Substitutions in a minibinder against alkyl hydroperoxide reductase C

A phenylalanine near the start of a surface helix was the landmark of this site on alkyl hydroperoxide reductase C, a peroxide-reducing enzyme. All structures and binding outcomes here, however plausible, were computed predictions rather than measurements.

Target sequence: MLGVGSQLPPFEITGVKPGFQAQEEGGQSAFETLTEASFPGKWKIIFFYPKDFTFVCPTEIAEFARLSKEFADRDAVVLGGSTDNEFCKLAWRRSHVDLHKLPIWQFADTKGTLVDGLGVRSPEGVAYRYTFIVDPQNTIQHVYATNLSVGRSPKDTLRVLDALQTDELCPCNREIGGETLKVA

Starting binder, 93 residues: GGNYETIDVEALDFTPEQKAEMRAANAQFNYLMNQLEELLEKYPSEELLSYIQFLERAAPQLGLYMSADYIKKNAELTLEFMEELLEEFKRRQ

Here is the predicted structure of the unmutated complex.
Amino acid sequence: MLGVGSQLPPFEITGVKPGFQAQEEGGQSAFETLTEASFPGKWKIIFFYPKDFTFVCPTEIAEFARLSKEFADRDAVVLGGSTDNEFCKLAWRRSHVDLHKLPIWQFADTKGTLVDGLGVRSPEGVAYRYTFIVDPQNTIQHVYATNLSVGRSPKDTLRVLDALQTDELCPCNREIGGETLKVA
Amino acid sequence: GGNYETIDVEALDFTPEQKAEMRAANAQFNYLMNQLEELLEKYPSEELLSYIQFLERAAPQLGLYMSADYIKKNAELTLEFMEELLEEFKRRQ
């Protein structure tokens, strides 16, 4: 498993664009091939879930989505995904109230290049529930995973992103907008 | 073909009216799944197969999250999606 300080590895996955409910809308495909080069100049919030529809209330995905503007205002792209295919993402958006017109990216890592490159695939072949914050130079700045019984906190992911972007020393328990430590 | 595992409505702590609505939704789900499978057999499609496989996996999970209103809304969206799949893939033939 790659950690803080490592480069985001080469990968090729199918992205499912924010807001799409069908394979094609307005002459545009919902699907786009994504690689480690795909969001130049952006921070990337990459989070994994084991399977579409089958795990821990989709409220985690919905909560990342609810904060999508906060992430975008900080030049961050949010991508959530699994090894299920891209049609599962569309089906999930169309069949679940909390995922309707989802305003963040999803990804289908059917080839496993991202889950295997990051080292977060379980023995069952699905991704562990990891979350990564990756900076614009593709350096991993934050990684966390939590037991299946505990929902992750997209608010805390946003807090850490905010702190990383201050380019200053941040004290423990700092909230967004809180003071940083002054260098003497 | 066949009956797809859905939520066990009788085990839920809901009103008789809510249970009746859920039983109707489960019956409609099974009917639409059988129609989708017949369509897939007649007109094979990897895309349609993916949707059917997803719906098969989703049906038993609907009960794990639920207030009655939440179950009802997700069931309505799911049934609507299945109707739209039938219309679209029949049109594509």
């Amino acid at each position: 498993m790659l950690g803080v300080g490592s480069q985001l590895p080469p990968f090729e996955i199918t992205g499912v664009k924010p807001g799409f409910q069908a394979q094609e809308e307005g002459g545009q495909s919902a699907f786009e091939t994504l690689t480690e080069a795909s969001f130049p100049g952006k921070w990337k919030i990459i989070f994994f879930y084991p399977k579409d529809f089958t795990f821990v209330c989709p409220t985690e995905i919905a909560e990342f989505a609810r904060l999508s503007k906060e992430f975008a205002d900080r030049d961050a792209v949010v991508l959530g995904g699994s090894t299920d295919n891209e049609f599962c993402k569309l089906a999930w958006r169309r069949s679940h109230v909390d995922l309707h017109k989802l305003p963040i990216w999803q990804f289908a890592d059917t080839k496993g290049t991202l889950v295997d490159g990051l080292g977060v695939r379980s023995p069952e072949g699905v991704a562990y529930r990891y979350t990564f914050i990756v900076d614009p130079q593709n350096t991993i700045q934050h990684v966390y995973a939590t037991n299946l019984s505990v929902g992750r906190s997209p608010k805390d992911t946003l807090r850490v992103l905010d702190a990383l972007q201050t380019d200053e020393l941040c004290p423990c328990n700092r909230e967004i907008g809180g003071e940083t430590l002054k260098v003497a | 073909g066949g009956n797809y595992e859905t939520i066990d409505v009788e085990a839920l702590d809901f009103t008789p009216e809510q249970k009746a609505e859920m039983r109707a939704a489960n019956a409609q789900f099974n009917y639409l799944m059988n129609q989708l499978e017949e369509l897939l057999e007649k007109y094979p499609s990897e895309e349609l197969l993916s949707y059917i496989q997803f719906l098969e996996r989703a049906a038993p999970q609907l009960g794990l999250y639920m207030s009655a209103d939440y179950i009802k809304k997700n069931a309505e969206l799911t049934l609507e999606f299945m109707e739209e799949l039938l219309e679209e893939f029949k049109r594509r033939q």

The binder's second helix lay against that landmark, target Phe87, and reached the loop around target Phe53. Its third helix ran along target Ala91 to Asp98. Each candidate was made from the working design, meaning the best so far, and compared with it.

1. S50Q lengthened a second-helix serine that hydrogen-bonded to target Asn85 and touched target Phe87. The score was essentially unchanged, and serine stayed. Glutamine kept the hydrogen bond but lost the ring contact, so its extra reach apparently added nothing.

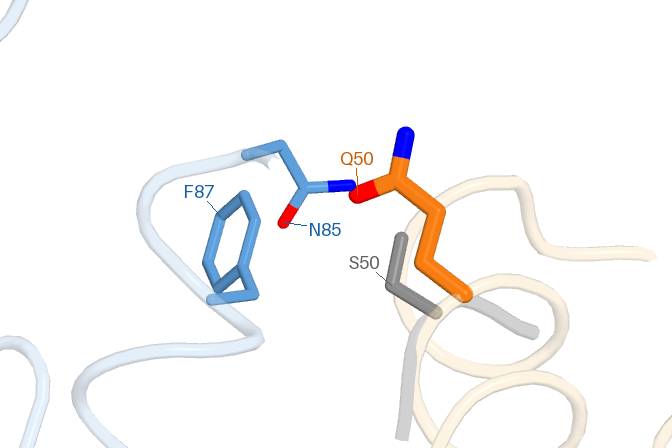
S50Q beside target Asn85 and Phe87, with the old side chain gray, the new one orange and target residues blue. Only one of the repeated predictions is pictured each time, with dashes for its possible hydrogen bonds; the text goes by what most predictions agree on, which may be fewer bonds.

2. L77N+T78P changed third-helix neighbors: Leu77 rested on target Ser95 and Val97, while Thr78 touched that serine and hydrogen-bonded to its backbone. The pair was far inferior by the score. No reliable binding mode emerged. Proline may have disrupted the helix, and asparagine removed hydrophobic surface, but their effects could not be separated.

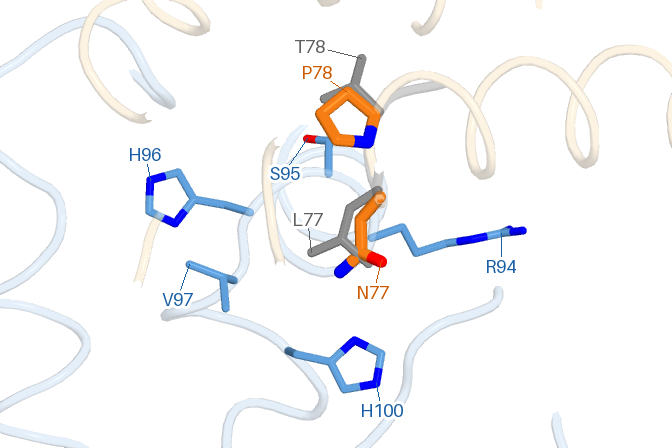
L77N+T78P laid onto the earlier pose, near target Ser95, His96 and Val97.

3. E47M replaced a second-helix glutamate lying against target Phe87. This candidate scored about level and was not kept. Methionine touched the same ring while binder Ser50 lost its contact there, suggesting little net benefit from a more hydrophobic side chain.

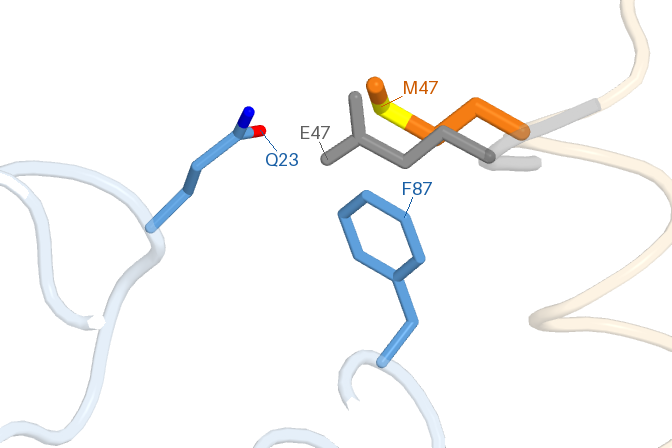
E47M with target Gln23 and Phe87.

4. E47F+K73L altered that glutamate beside target Phe87 and a third-helix lysine touching target Val97. By the score, the result was inferior. The binder could not be placed with confidence, leaving it unclear which exchange of charge for hydrophobic surface was responsible.

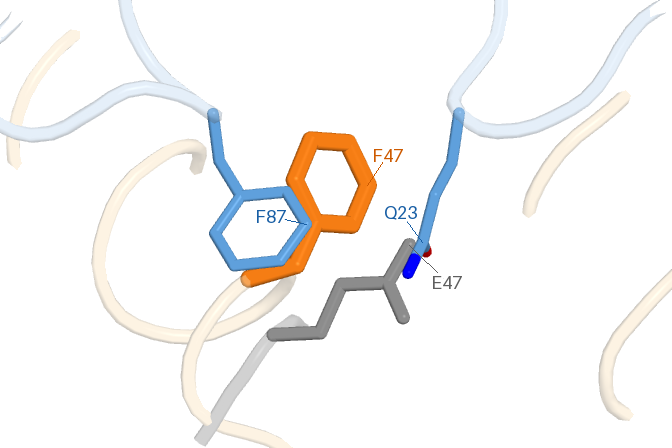
E47F overlaid on the earlier pose, with target Gln23 and Phe87.

5. N74L replaced a third-helix asparagine that touched target Val97 and hydrogen-bonded to its backbone. It proved far inferior by the score, with no dependable pose. Leucine is similar in size but lacks the amide, so the lost hydrogen bond was a likely cause.

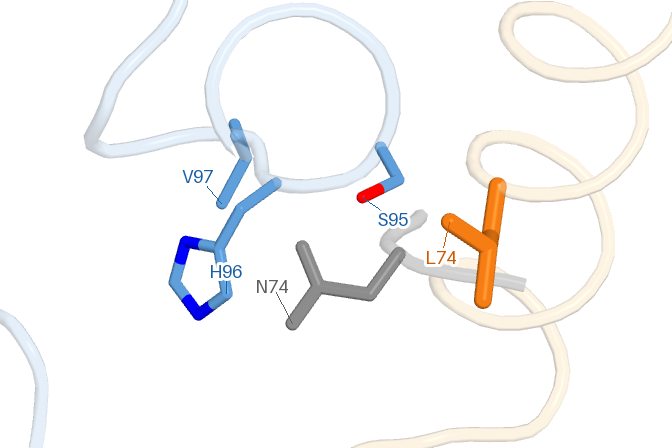
N74L laid onto the earlier pose, beside target Ser95, His96 and Val97.

6. S50A+Q61M changed two second-helix residues, the serine contacting target Asn85 and Phe87 and a glutamine touching target Thr54. This candidate was superior by the score and became the working design. Ala50 retained only the Phe87 contact, and Met61 had no consistent partner. Binder Asn74 gained a hydrogen bond to target His96, while binder Thr78 lost its bond to the target backbone. Both new residues favor helices, which may have helped, but neither could be credited alone.

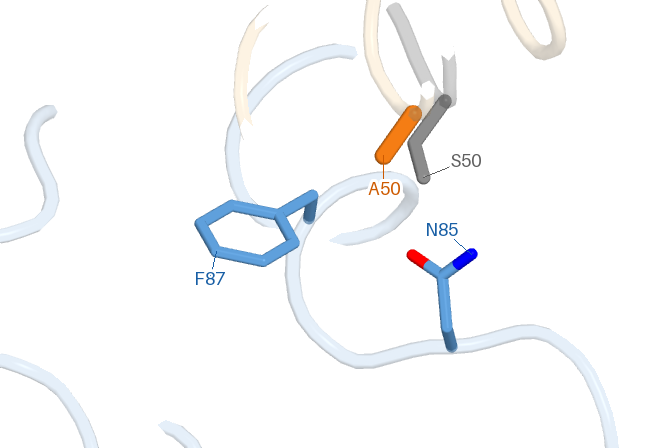
S50A with target Asn85 and Phe87.

7. F81Y added a hydroxyl to a third-helix ring resting on target Ala91 and Arg94. The substitution was inferior by the score. Tyrosine kept those partners and binder Thr78 regained its backbone bond, but binder Phe54 traded target Ala91 and Trp92 for Asp84 and Asn85. The hydroxyl may have shifted the interface, leaving Phe54 in more polar surroundings.

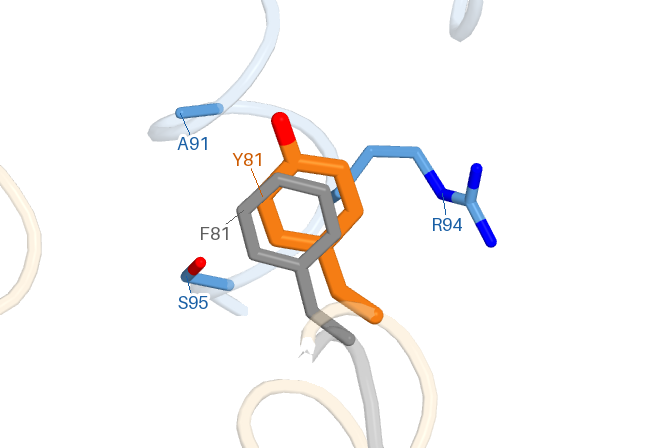
F81Y beside target Ala91, Arg94 and Ser95.

8. R57I+F81I removed that same ring and a second-helix arginine, which formed a salt bridge with target Asp84, bonded to the target Asp52 backbone and touched target Phe53. The score put this candidate far below the working design. No convincing complex was predicted. Isoleucine offers neither a charge nor a flat ring, and either loss could have mattered.

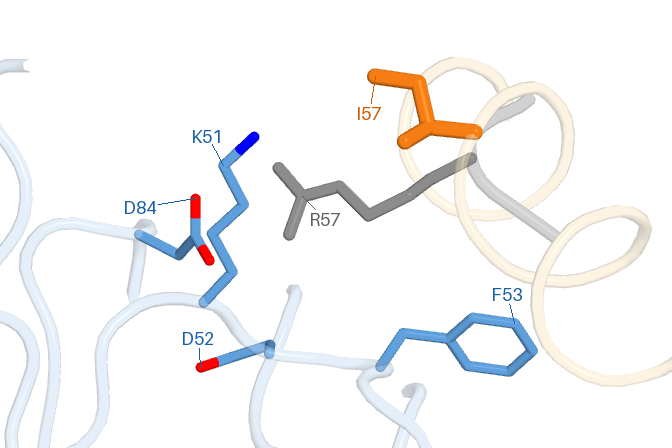
R57I overlaid on the earlier pose, among target Lys51, Asp52, Phe53 and Asp84.

9. A58L+N74G enlarged a second-helix alanine against target Phe53 and removed the amide bonded to target His96 and the Val97 backbone. The combination was greatly inferior by the score, and its placement was uncertain. Losing the amide fitted the N74L result, although crowding by leucine or the flexibility of glycine could also have contributed.

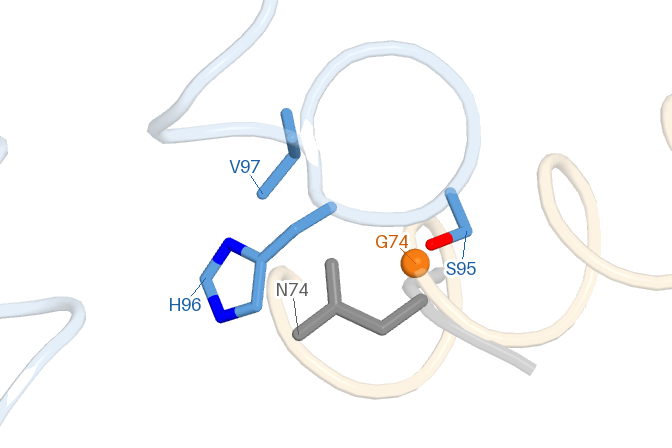
N74G with target Ser95, His96 and Val97.

10. F81Q put a polar side chain in place of the ring on target Ala91 and Arg94. This was far inferior by the score and yielded no trustworthy pose. Together with F81Y, it suggested that the alanine and the hydrocarbon stretch of the arginine preferred a wholly nonpolar partner.

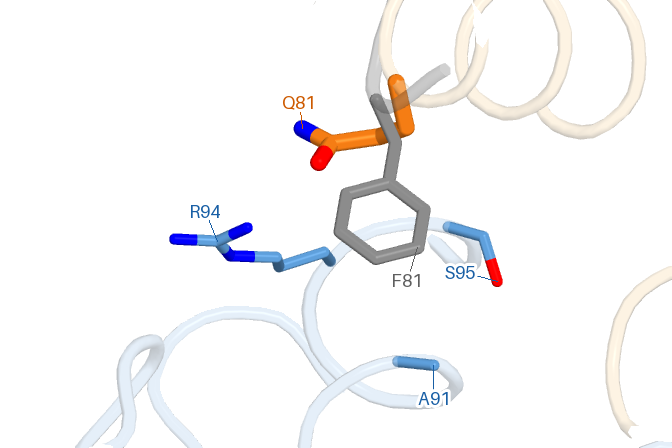
F81Q near target Ala91, Arg94 and Ser95.

11. F54Q replaced the second-helix phenylalanine nestled among target Phe53, Cys88, Ala91 and Trp92. By the score it was inferior by a wide margin. The binder had no well-defined position, probably because a polar amide could not substitute for a ring in this hydrophobic hollow.

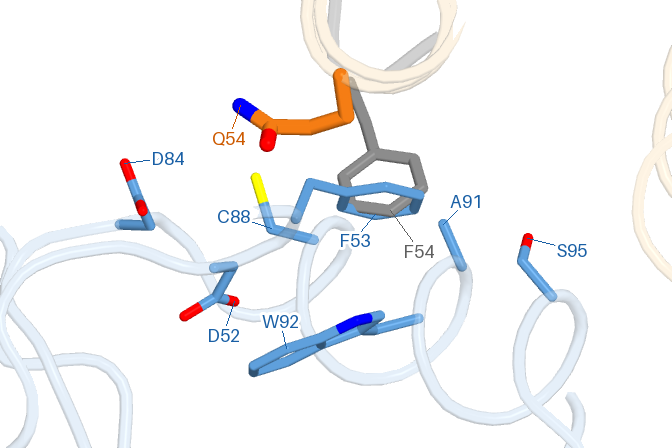
F54Q among target residues including Phe53, Cys88, Ala91 and Trp92.

12. Y70L+F81V exchanged two third-helix aromatics: Tyr70 touched and hydrogen-bonded to target Asp98, and Phe81 covered target Ala91 and Arg94. The candidate came out far inferior by the score, without a reliable pose. Given the sensitivity of position 81, this did not establish how much Tyr70 mattered.

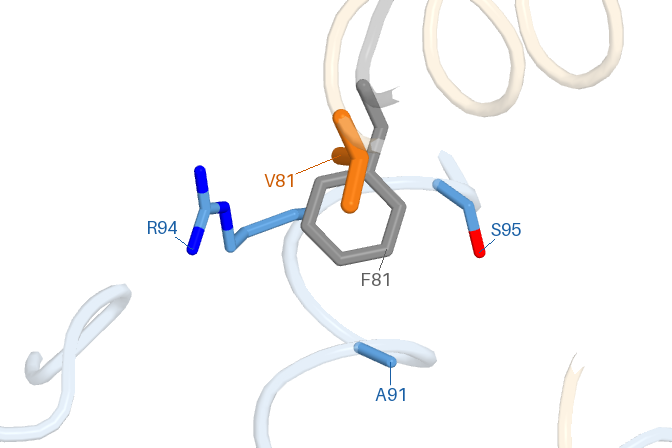
F81V with target Ala91, Arg94 and Ser95.

13. L64K placed a charge at a binder loop position with no consistent target contact. It was superior by the score and was carried forward. Lys64 also had no regular partner. Binder Arg57 came near the like charge of target Lys51, binder Lys73 left target Val97, and binder Asn74 lost its hydrogen bond to target His96. These changes did not explain the gain.

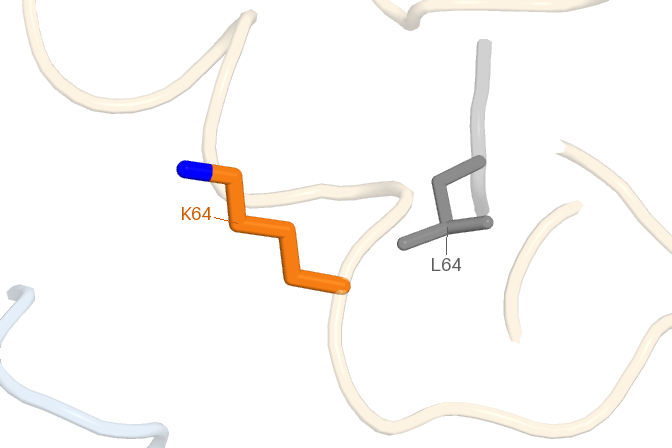
L64K with the old binder laid onto the new pose and no target residue close enough to draw.

14. Y51I+N74T replaced a second-helix tyrosine on target Phe87 and Ala91, plus the asparagine that touched target His96 and Val97 and bonded to the latter's backbone. The score marked it as far inferior, and no clear binding mode remained. Threonine may have been too short to preserve that bond, though the missing tyrosine ring was another possible cause.

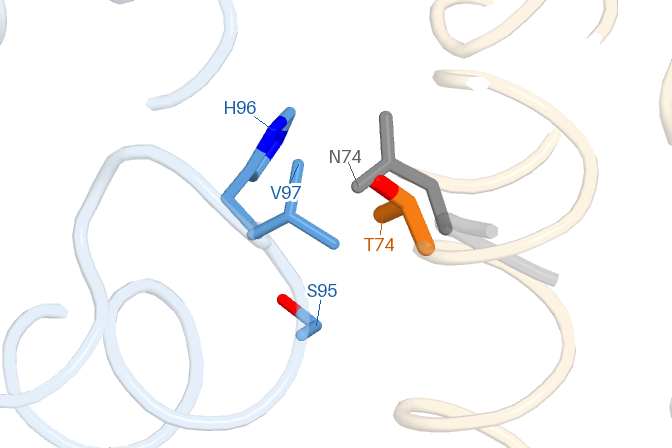
N74T beside target Ser95, His96 and Val97.

15. A11G removed a methyl group from a binder loop residue with no lasting target contact. The score hardly moved, so alanine stayed. Glycine likewise sat away from the interface, which probably explained the tolerance.

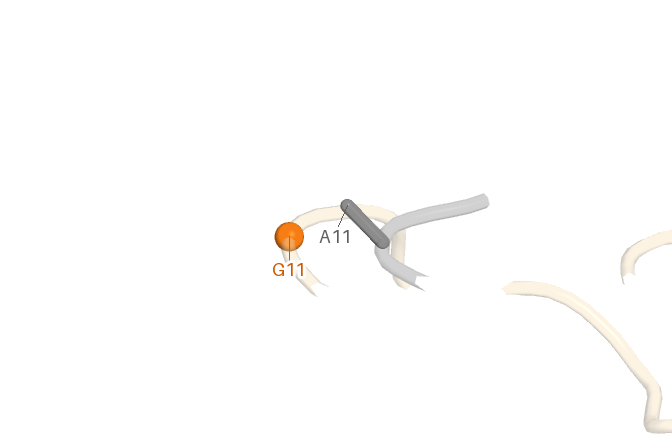
A11G, with no target residue near enough to draw.

16. Q28K changed a first-helix glutamine that did not engage the target. It was neither superior nor inferior to any clear degree and was dropped. Lysine found no partner either, presumably being too distant.

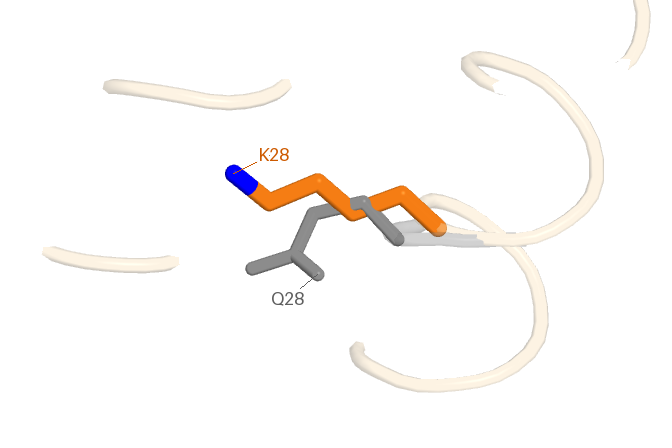
Q28K, with no target residue within drawing range.

17. M66K replaced a loop methionine that only grazed target His96. The two versions were comparable by the score, and methionine stayed. Lysine made no persistent contact, while binder Tyr65 gained a hydrogen bond to that histidine, apparently an even trade.

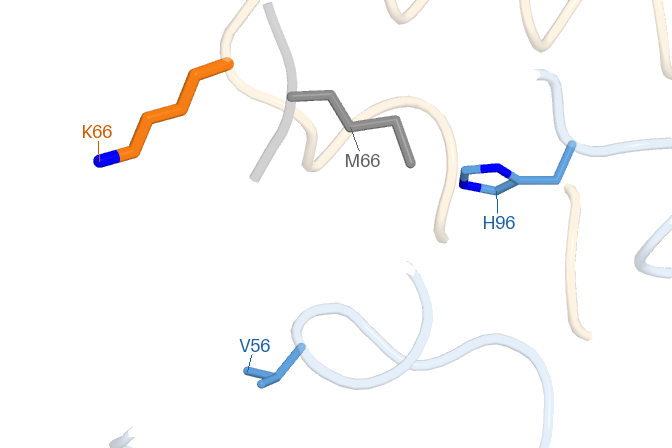
M66K near target Val56 and His96.

18. L55Y replaced a second-helix leucine that had no regular contact with the target. The candidate was superior by the score and was kept. Tyrosine lay against target Ala91 and hydrogen-bonded to target Ser95. Its greater length probably bridged a gap, with the ring supplying packing and the hydroxyl a polar partner.

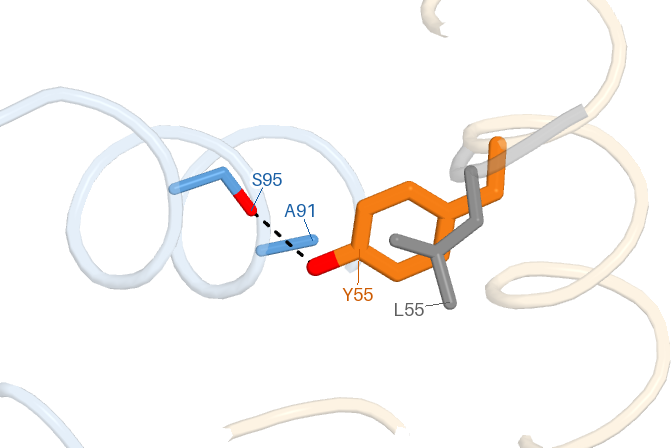
L55Y with target Ala91 and Ser95.

The best design overall carried S50A+L55Y+Q61M+L64K. It was far superior to the start by the score, and its interface was predicted with confidence.

Final sequence: GGNYETIDVEALDFTPEQKAEMRAANAQFNYLMNQLEELLEKYPSEELLAYIQFYERAAPMLGKYMSADYIKKNAELTLEFMEELLEEFKRRQ

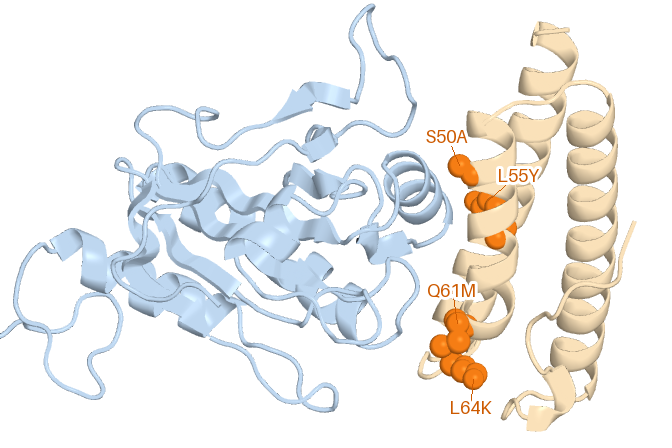
The whole final complex, with the target pale blue, the binder pale orange and side chains that differ from the start as orange spheres.

The predictions favored an aromatic core around target Ala91. The clearest cases were binder Phe54, against target Cys88, Ala91 and Trp92, and binder Phe81, against target Ala91 and Arg94, where even tyrosine was inferior. Tyrosine did suit binder position 55, where its hydroxyl reached target Ser95. Beside this core, they favored asparagine at binder position 74, bonded to the target Val97 backbone.

Other modelled contacts were less well isolated. Binder Glu47, Ala50 and Tyr51 surrounded target Phe87, with some latitude at positions 47 and 50. Binder Ala58 met target Phe53, binder Met61 and Tyr65 met target Phe55, and binder Tyr70 and Leu77 covered target Ser95 to Asp98. Salt bridges joined binder Arg57 to target Asp84 and binder Glu84 to target Arg94.

For predicted binding, the things to avoid were polar replacements for either core phenylalanine, loss of the Asn74 amide and, probably, proline within the third helix.